Q: What surface of the target does this binder cover?

A: The target is a DUF4258 domain-containing protein from Hyphomicrobiales. The binder, a nanobody, covers a partly hydrophobic, partly charged patch made of two helices, the loop between them, part of a strand and a second loop. All structures and changes in binding described here are computed, not measured.

Q: Here is the target sequence: MKQPWSPAFATRTINEIGSSLKLTISYTAHAKQRMLERDLVIGDVKYVLKRGFVHEEPEQSTQVGLYKYKIESRTPNSNNRTVRLIIIPDNTSFWVKIVSIMWSDET

And the starting nanobody: EVQLVESGGGVVQPGRSLRLSCAASGFTISSKLLHWVRQAPGKGLEWIGNIFMNGGTYYNPSLKSLVTISRDDSTNTLYLQMNSLRAEDTAIYYCARGGIILDDGEFIFLSWGKGTLVTVSS

Predicted starting complex, target first:
């Protein structure tokens, strides 16, 4: 199905991508720095992709046909805080680009 | 100022055990993700394992049966217990505060100590 996806469809589709053995993840320099500052690891990112939820409509990315989604979840090591990822998924190649990472309660 | 000071290294015979310490100052040790890494002569860094704020530990699969990471919050100290030491365990051992190990093998840490040398020799 072409993007953009509704929040419900995005949740299911991103969880499928995140659970795939074909999953490839890339990180912006910004996302890497955010992970380091928050003691978040690749396992946290993978958990959110696999088990997280999209609640909001996507935003257009700078790439035609690709969109940014906010997906979030608590993770086993997040100390009861919700981890939010800003991602650009490509369900045809099982690629996910991590644009940014944050706690859901921060601005 | 954040500081990490490793100690407990030295010369040890093969087959023996050794416990390394990492004394932390400038932060509460239970408030940050902590790692042990090592570097053998002429080689790159090798990740040993970590301990999360909640006490959960994870290990390099190749070392899992030989090492144990713990911490003592009352003394603000991280430990690495190593058992059945072999010549290939000769390395400088570092503790590190914060960090990620990416799927491509890239290591990124906020800070780390000067290291302590372990030499396994008969």
């Amino acid at each position: 199905m072409k993007q953009p996806w509704s929040p419900a469809f995005a949740t299911r589709t991103i969880n499928e991508i995140g659970s795939s053995l074909k999953l490839t993840i890339s990180y912006t320099a910004h996302a890497k720095q955010r992970m380091l500052e928050r003691d978040l690891v690749i396992g946290d990112v993978k958990y959110v992709l696999k088990r997280g939820f999209v609640h909001e409509e996507p935003e257009q990315s700078t790439q035609v046909g690709l969109y940014k989604y906010k997906i979030e979840s608590r993770t086993p090591n997040s100390n009861n805080r919700t981890v939010r990822l800003i991602i650009i998924p490509d369900n045809t190649s099982f690629w996910v680009k991590i644009v940014s990472i944050m706690w859901s309660d921060e601005t | 100022e954040v500081q990490l000071v490793e100690s407990g290294g030295g010369v040890v015979q093969p087959g023996r055990s050794l416990r390394l310490s990492c004394a932390a100052s400038g932060f509460t040790i239970s408030s940050k993700l902590l790692h042990w890494v090592r570097q053998a002569p002429g080689k790159g860094l090798e990740w040993i394992g970590n301990i999360f704020m909640n006490g959960g530990t994870y290990y390099n699969p190749s070392l899992k049966s030989l090492v144990t990471i713990s911490r003592d919050d009352s003394t603000n100290t991280l430990y690495l217990q190593m058992n059945s030491l072999r010549a290939e365990d000769t390395a400088i051992y570092y503790c590190a505060r914060g960090g990620i190990i990416l799927d491509d093998g890239e290591f990124i840490f906020l800070s780390w100590g000067k290291g302590t040398l372990v030499t396994v020799s008969s």

Numbering runs sequentially along each chain, without an antibody scheme. Pick the word for the G56N variant's binding: stronger or weaker?

A: Much stronger, by prediction. Gly56 in CDR2 has no stable contact, whereas Asn56 hydrogen-bonds to target Asn77, probably a good match because both amides can donate and accept. The backbone of binder Leu33 also gains a hydrogen bond to target Asp39. This becomes the parent, the best design so far, on which the next round builds.

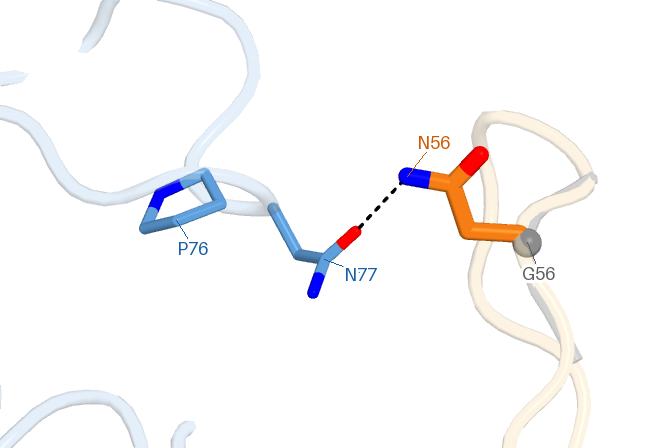
G56N beside target Pro76 and Asn77, with the old side chain gray, the new one orange and target residues blue. Each close-up shows one of several predicted models, with close polar atoms joined by dashes; a bond that most other predictions lack is treated as absent in the text.

Q: Does L102F impair binding?

A: No, it improves predicted binding and is kept. Leu102 in CDR3 rests against target Tyr27 and Lys32, and the larger Phe also reaches Ile42. That wider hydrophobic coverage seems to outweigh the packing lost between binder Tyr58 and target Asn77, and between binder Ile100 and target Lys32.

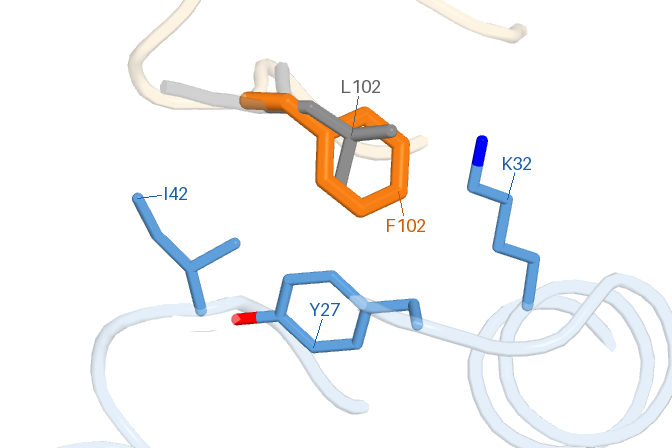
L102F with target Tyr27, Lys32 and Ile42.

Q: Suppose K32R/M53Q is introduced into the binder. What happens?

A: Binding is expected to improve. In CDR1, Arg32 keeps the lysine's packing and salt bridge with target Asp39 and adds a hydrogen bond to the backbone of target Leu36. In CDR2, Gln53 hydrogen-bonds to Asp39, where Met only lies against it. Donors suit a carboxylate, but neither mutation is tested alone. Both join the parent.

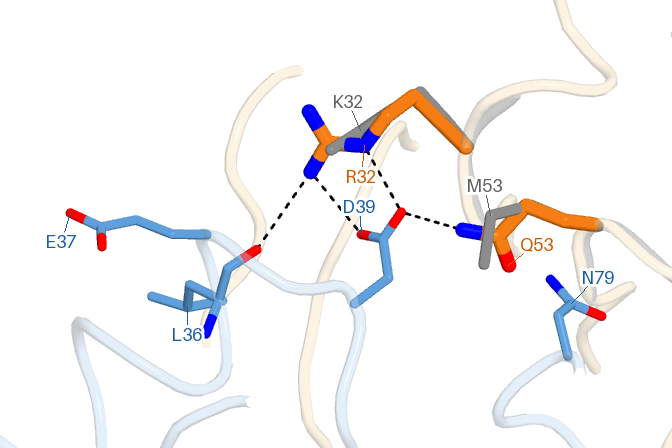
K32R/M53Q with target Leu36, Glu37, Asp39 and Asn79.

Q: Would I101V/I108L be a gain or a loss?

A: Neither, in the predictions, so the parent stays. Both are conservative CDR3 swaps. Residue 101 only grazes target Ile42 either way, and Leu108 keeps the contact with target Leu36 while adding one with Lys32.

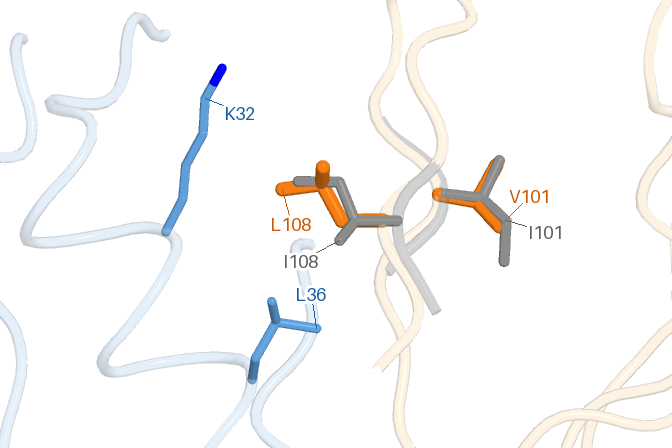
I101V/I108L with target Lys32 and Leu36.

Q: Tighter or looser binding after L33E?

A: Far looser, as modelled, and it is dropped. Leu33 in CDR1 meets target Asp39 through both packing and a backbone hydrogen bond. The variant cannot be placed reliably on the target, so its contacts are unknown, though repulsion between two carboxylates is plausible.

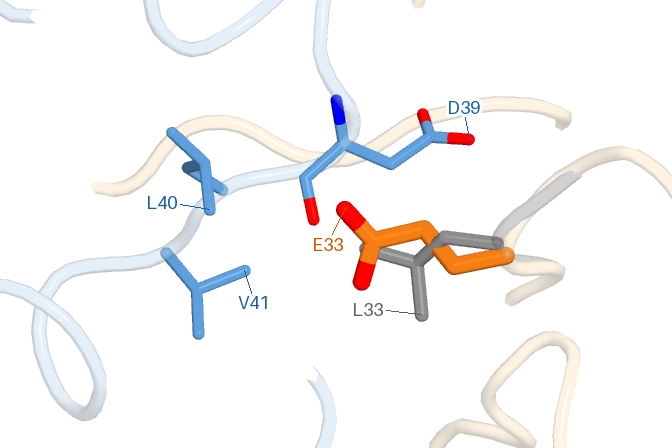
L33E laid onto the parent's pose, with target Asp39, Leu40 and Val41.

Q: What happens if we go with I108L alone?

A: Predicted binding is roughly unchanged, and the parent keeps Ile. Leu again touches target Lys32 as well as Leu36, but these two equally sized hydrophobic residues appear interchangeable here.

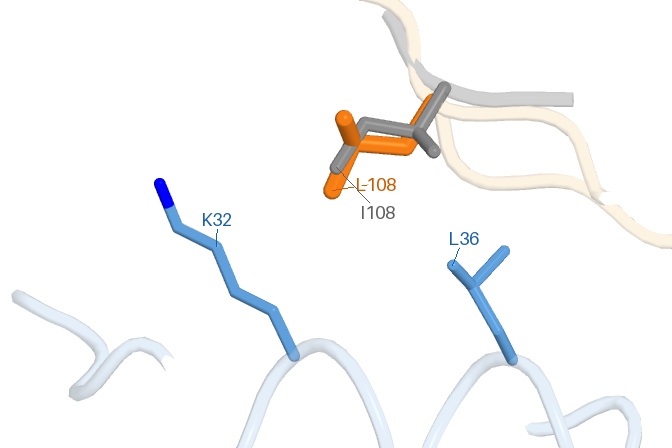
I108L with target Lys32 and Leu36.

Q: Stronger or weaker with L33R?

A: Much weaker, by prediction, so Leu stays. Arg33 forms a salt bridge with target Asp39 but gives up the packing and backbone hydrogen bond. Binder Phe52 also loses target Val41 and Asn77, and binder Asn54 loses its bond to Asn77. With both charges faring badly, fit probably matters more here than charge pairing.

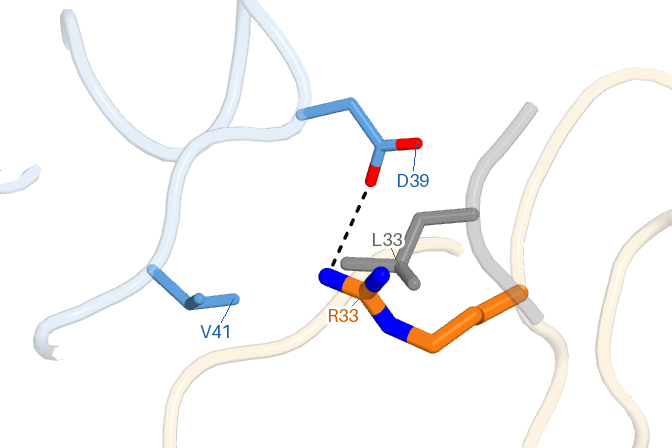
L33R with target Asp39 and Val41.

Q: Does L34M/L110R impair binding?

A: No, modelled binding improves, and both mutations are carried forward. Residue 34 in CDR1 has no lasting target contact as Leu or Met. In CDR3, Leu110 sits against target Leu36, while Arg110 only brushes Leu36 and Glu37. These contacts do not explain the gain.

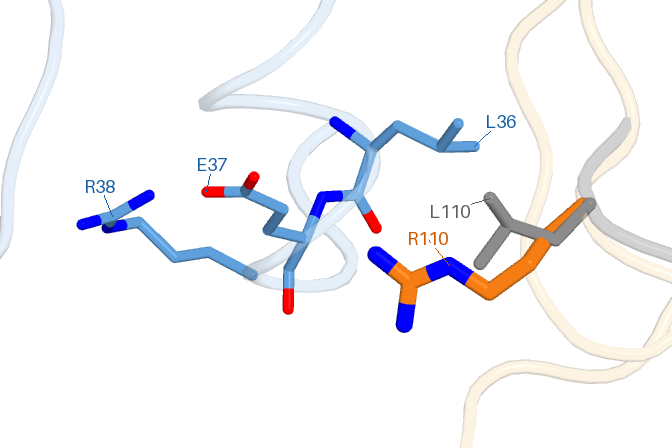
L110R with target Leu36, Glu37 and Arg38.

Q: Suppose the next round brings Y58N/R110Y. What then?

A: Binding is expected to weaken sharply, so the parent stands. In CDR2, Tyr58 hydrogen-bonds to target Asn77, which the shorter Asn apparently cannot reach. Binder Asn54 also loses a bond to the backbone of target Pro76. Tyr110 remains peripheral, skimming target Gln33 and Leu36. The lost bonds are a plausible cause, but the two mutations cannot be separated.

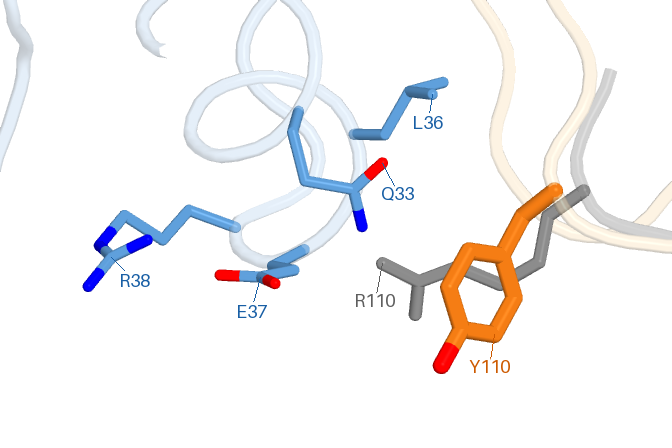
R110Y with target Gln33, Leu36, Glu37 and Arg38.

Q: Would L33Y be a gain or a loss?

A: A large predicted loss, and it is discarded. No dependable binding arrangement emerges. Tyr is uncharged, so charge alone cannot explain this position's sensitivity; its ring may be too bulky for the place Leu occupies against target Asp39.

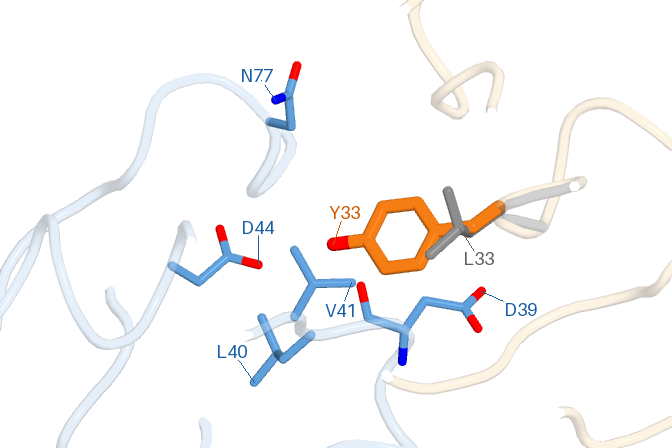
L33Y laid onto the parent's pose, with target Asp39, Leu40, Val41, Asp44 and Asn77.

Q: Tighter or looser after E106A?

A: Neither, really, in the model, and the parent is unchanged. Glu106 in CDR3 forms a salt bridge with target Lys32, while Ala makes no persistent contact. The bridge seems to add little, perhaps because pairing the charges barely repays the cost of taking them out of water.

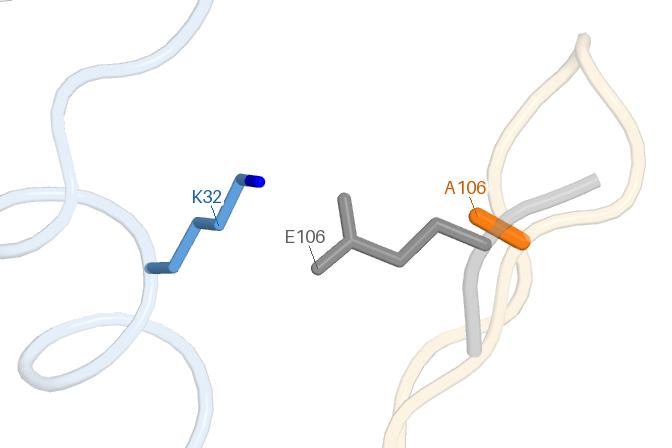
E106A with target Lys32.

Q: What happens to binding with I100F/R110L?

A: It is predicted to get much weaker, so neither is kept. Ile100 in CDR3 lies against target Met35 and Leu36, and Phe adds Lys32, Val41 and Ile42. Leu110 regains packing with target Leu36. Elsewhere, binder Arg32 and Tyr58 gain contacts, while Glu106 loses its salt bridge. The contacts do not account for so large a drop; the ring may crowd the interface, but it is not tested alone.

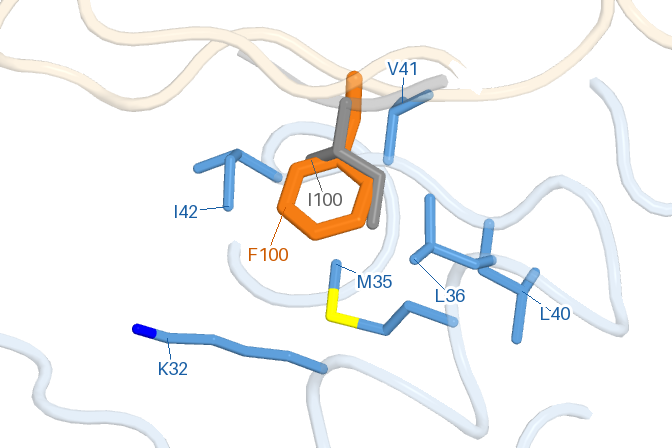
I100F with target Lys32, Met35, Leu36, Leu40, Val41 and Ile42.

Q: Which word fits G99L: stronger or weaker?

A: Weaker, by prediction, so Gly stays. Either residue at this CDR3 position only grazes target Leu36 and Val41. Binder Arg32 and Tyr58 gain contacts, but Phe52 loses target Val41 and Asn54 loses its bond to target Pro76. The added side chain may shift how the loops sit.

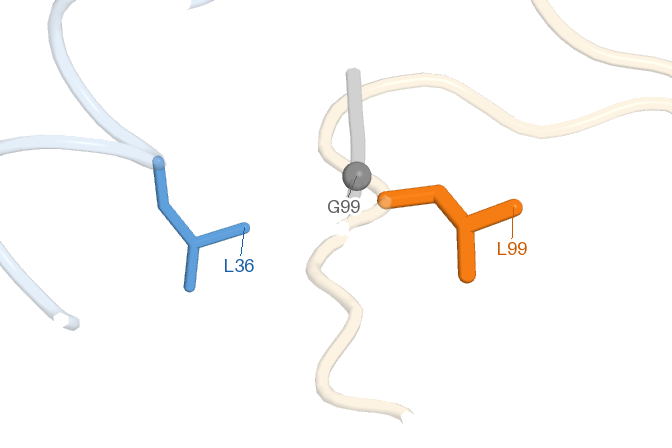
G99L with target Leu36.

Q: Does I108G impair binding?

A: Yes, severely in the predictions, and it is rejected. In this parent, Ile108 presses against target Lys32 and Leu36, whereas Gly hardly reaches Leu36. New packing by binder Phe102 on target Met35 and binder Glu106 on target Lys32 does not compensate. Since Leu is tolerated, the position seems to need hydrophobic bulk.

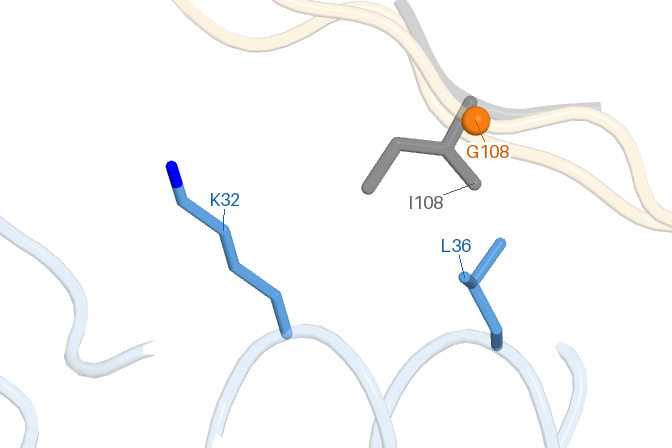
I108G with target Lys32 and Leu36.

Q: Suppose F102K is introduced. What happens?

A: Binding is expected to weaken greatly, so Phe remains. The ring covers target Tyr27, Lys32 and Ile42, while the Lys variant has no trustworthy placement. A positive charge probably suits neither this largely nonpolar patch nor the target lysine within it.

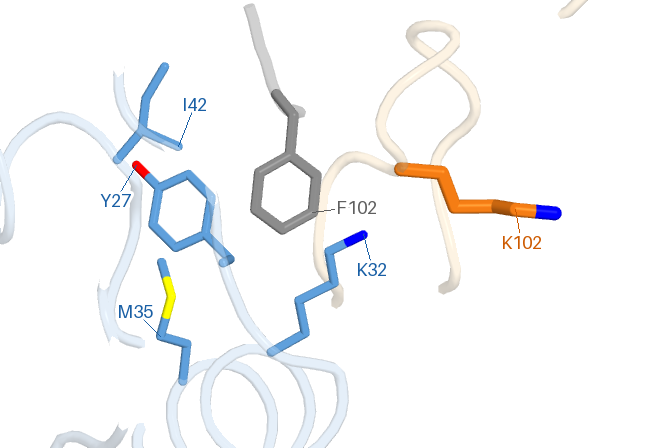
F102K laid onto the parent's pose, with target Tyr27, Lys32, Met35 and Ile42.

Q: Would R110N be a gain or a loss?

A: Neither, as computed, so the parent keeps Arg. Asn110 still brushes target Leu36 but no longer Glu37. This suggests that the earlier L34M/L110R gain does not depend on arginine's charge.

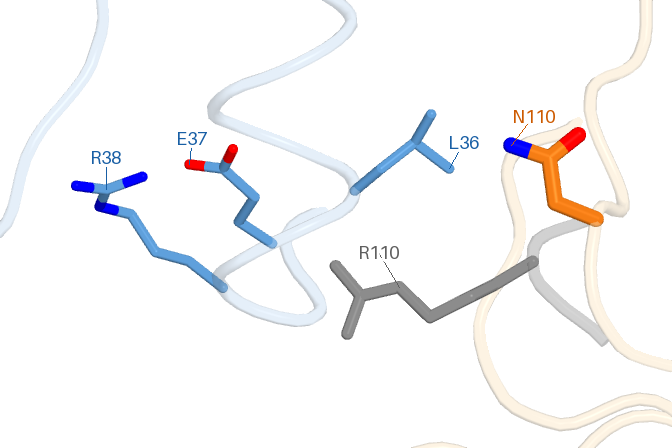
R110N with target Leu36, Glu37 and Arg38.

Q: Which design is best overall?

A: The one carrying K32R/L34M/M53Q/G56N/L102F/L110R, which is predicted to bind far better than the start, with a confidently modelled interface.

Its sequence is: EVQLVESGGGVVQPGRSLRLSCAASGFTISSRLMHWVRQAPGKGLEWIGNIFQNGNTYYNPSLKSLVTISRDDSTNTLYLQMNSLRAEDTAIYYCARGGIIFDDGEFIFRSWGKGTLVTVSS

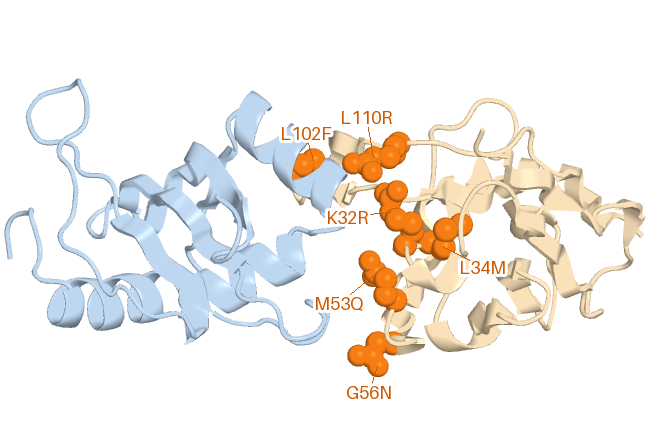
The final complex, with the target pale blue, the binder pale orange and side chains that differ from the start as orange spheres.

Q: What does this target want from a binder?

A: Around target Asp39, the predictions favor Leu at binder position 33, alongside the hydrogen-bond donors Arg32 and Gln53. At the target's Pro76 and Asn77 loop, they favor polar partners, namely binder Asn54, Asn56 and Tyr58, with Phe52 packed against target Val41 and Asn77. Over the helices and target Tyr27, they favor hydrophobic CDR3 residues: Ile100, Phe102, and Ile or Leu at 108.

Binder Asp103 pairs with target Lys46, though its worth is untested, while position 106 tolerates Ala and 110 tolerates Asn. The predictions argue against Glu, Arg or Tyr at 33, Lys at 102, Leu at 99 and Gly at 108, and against the pairs Y58N/R110Y and I100F/R110L. They favor side chains that fit over those that merely add a contact or a salt bridge.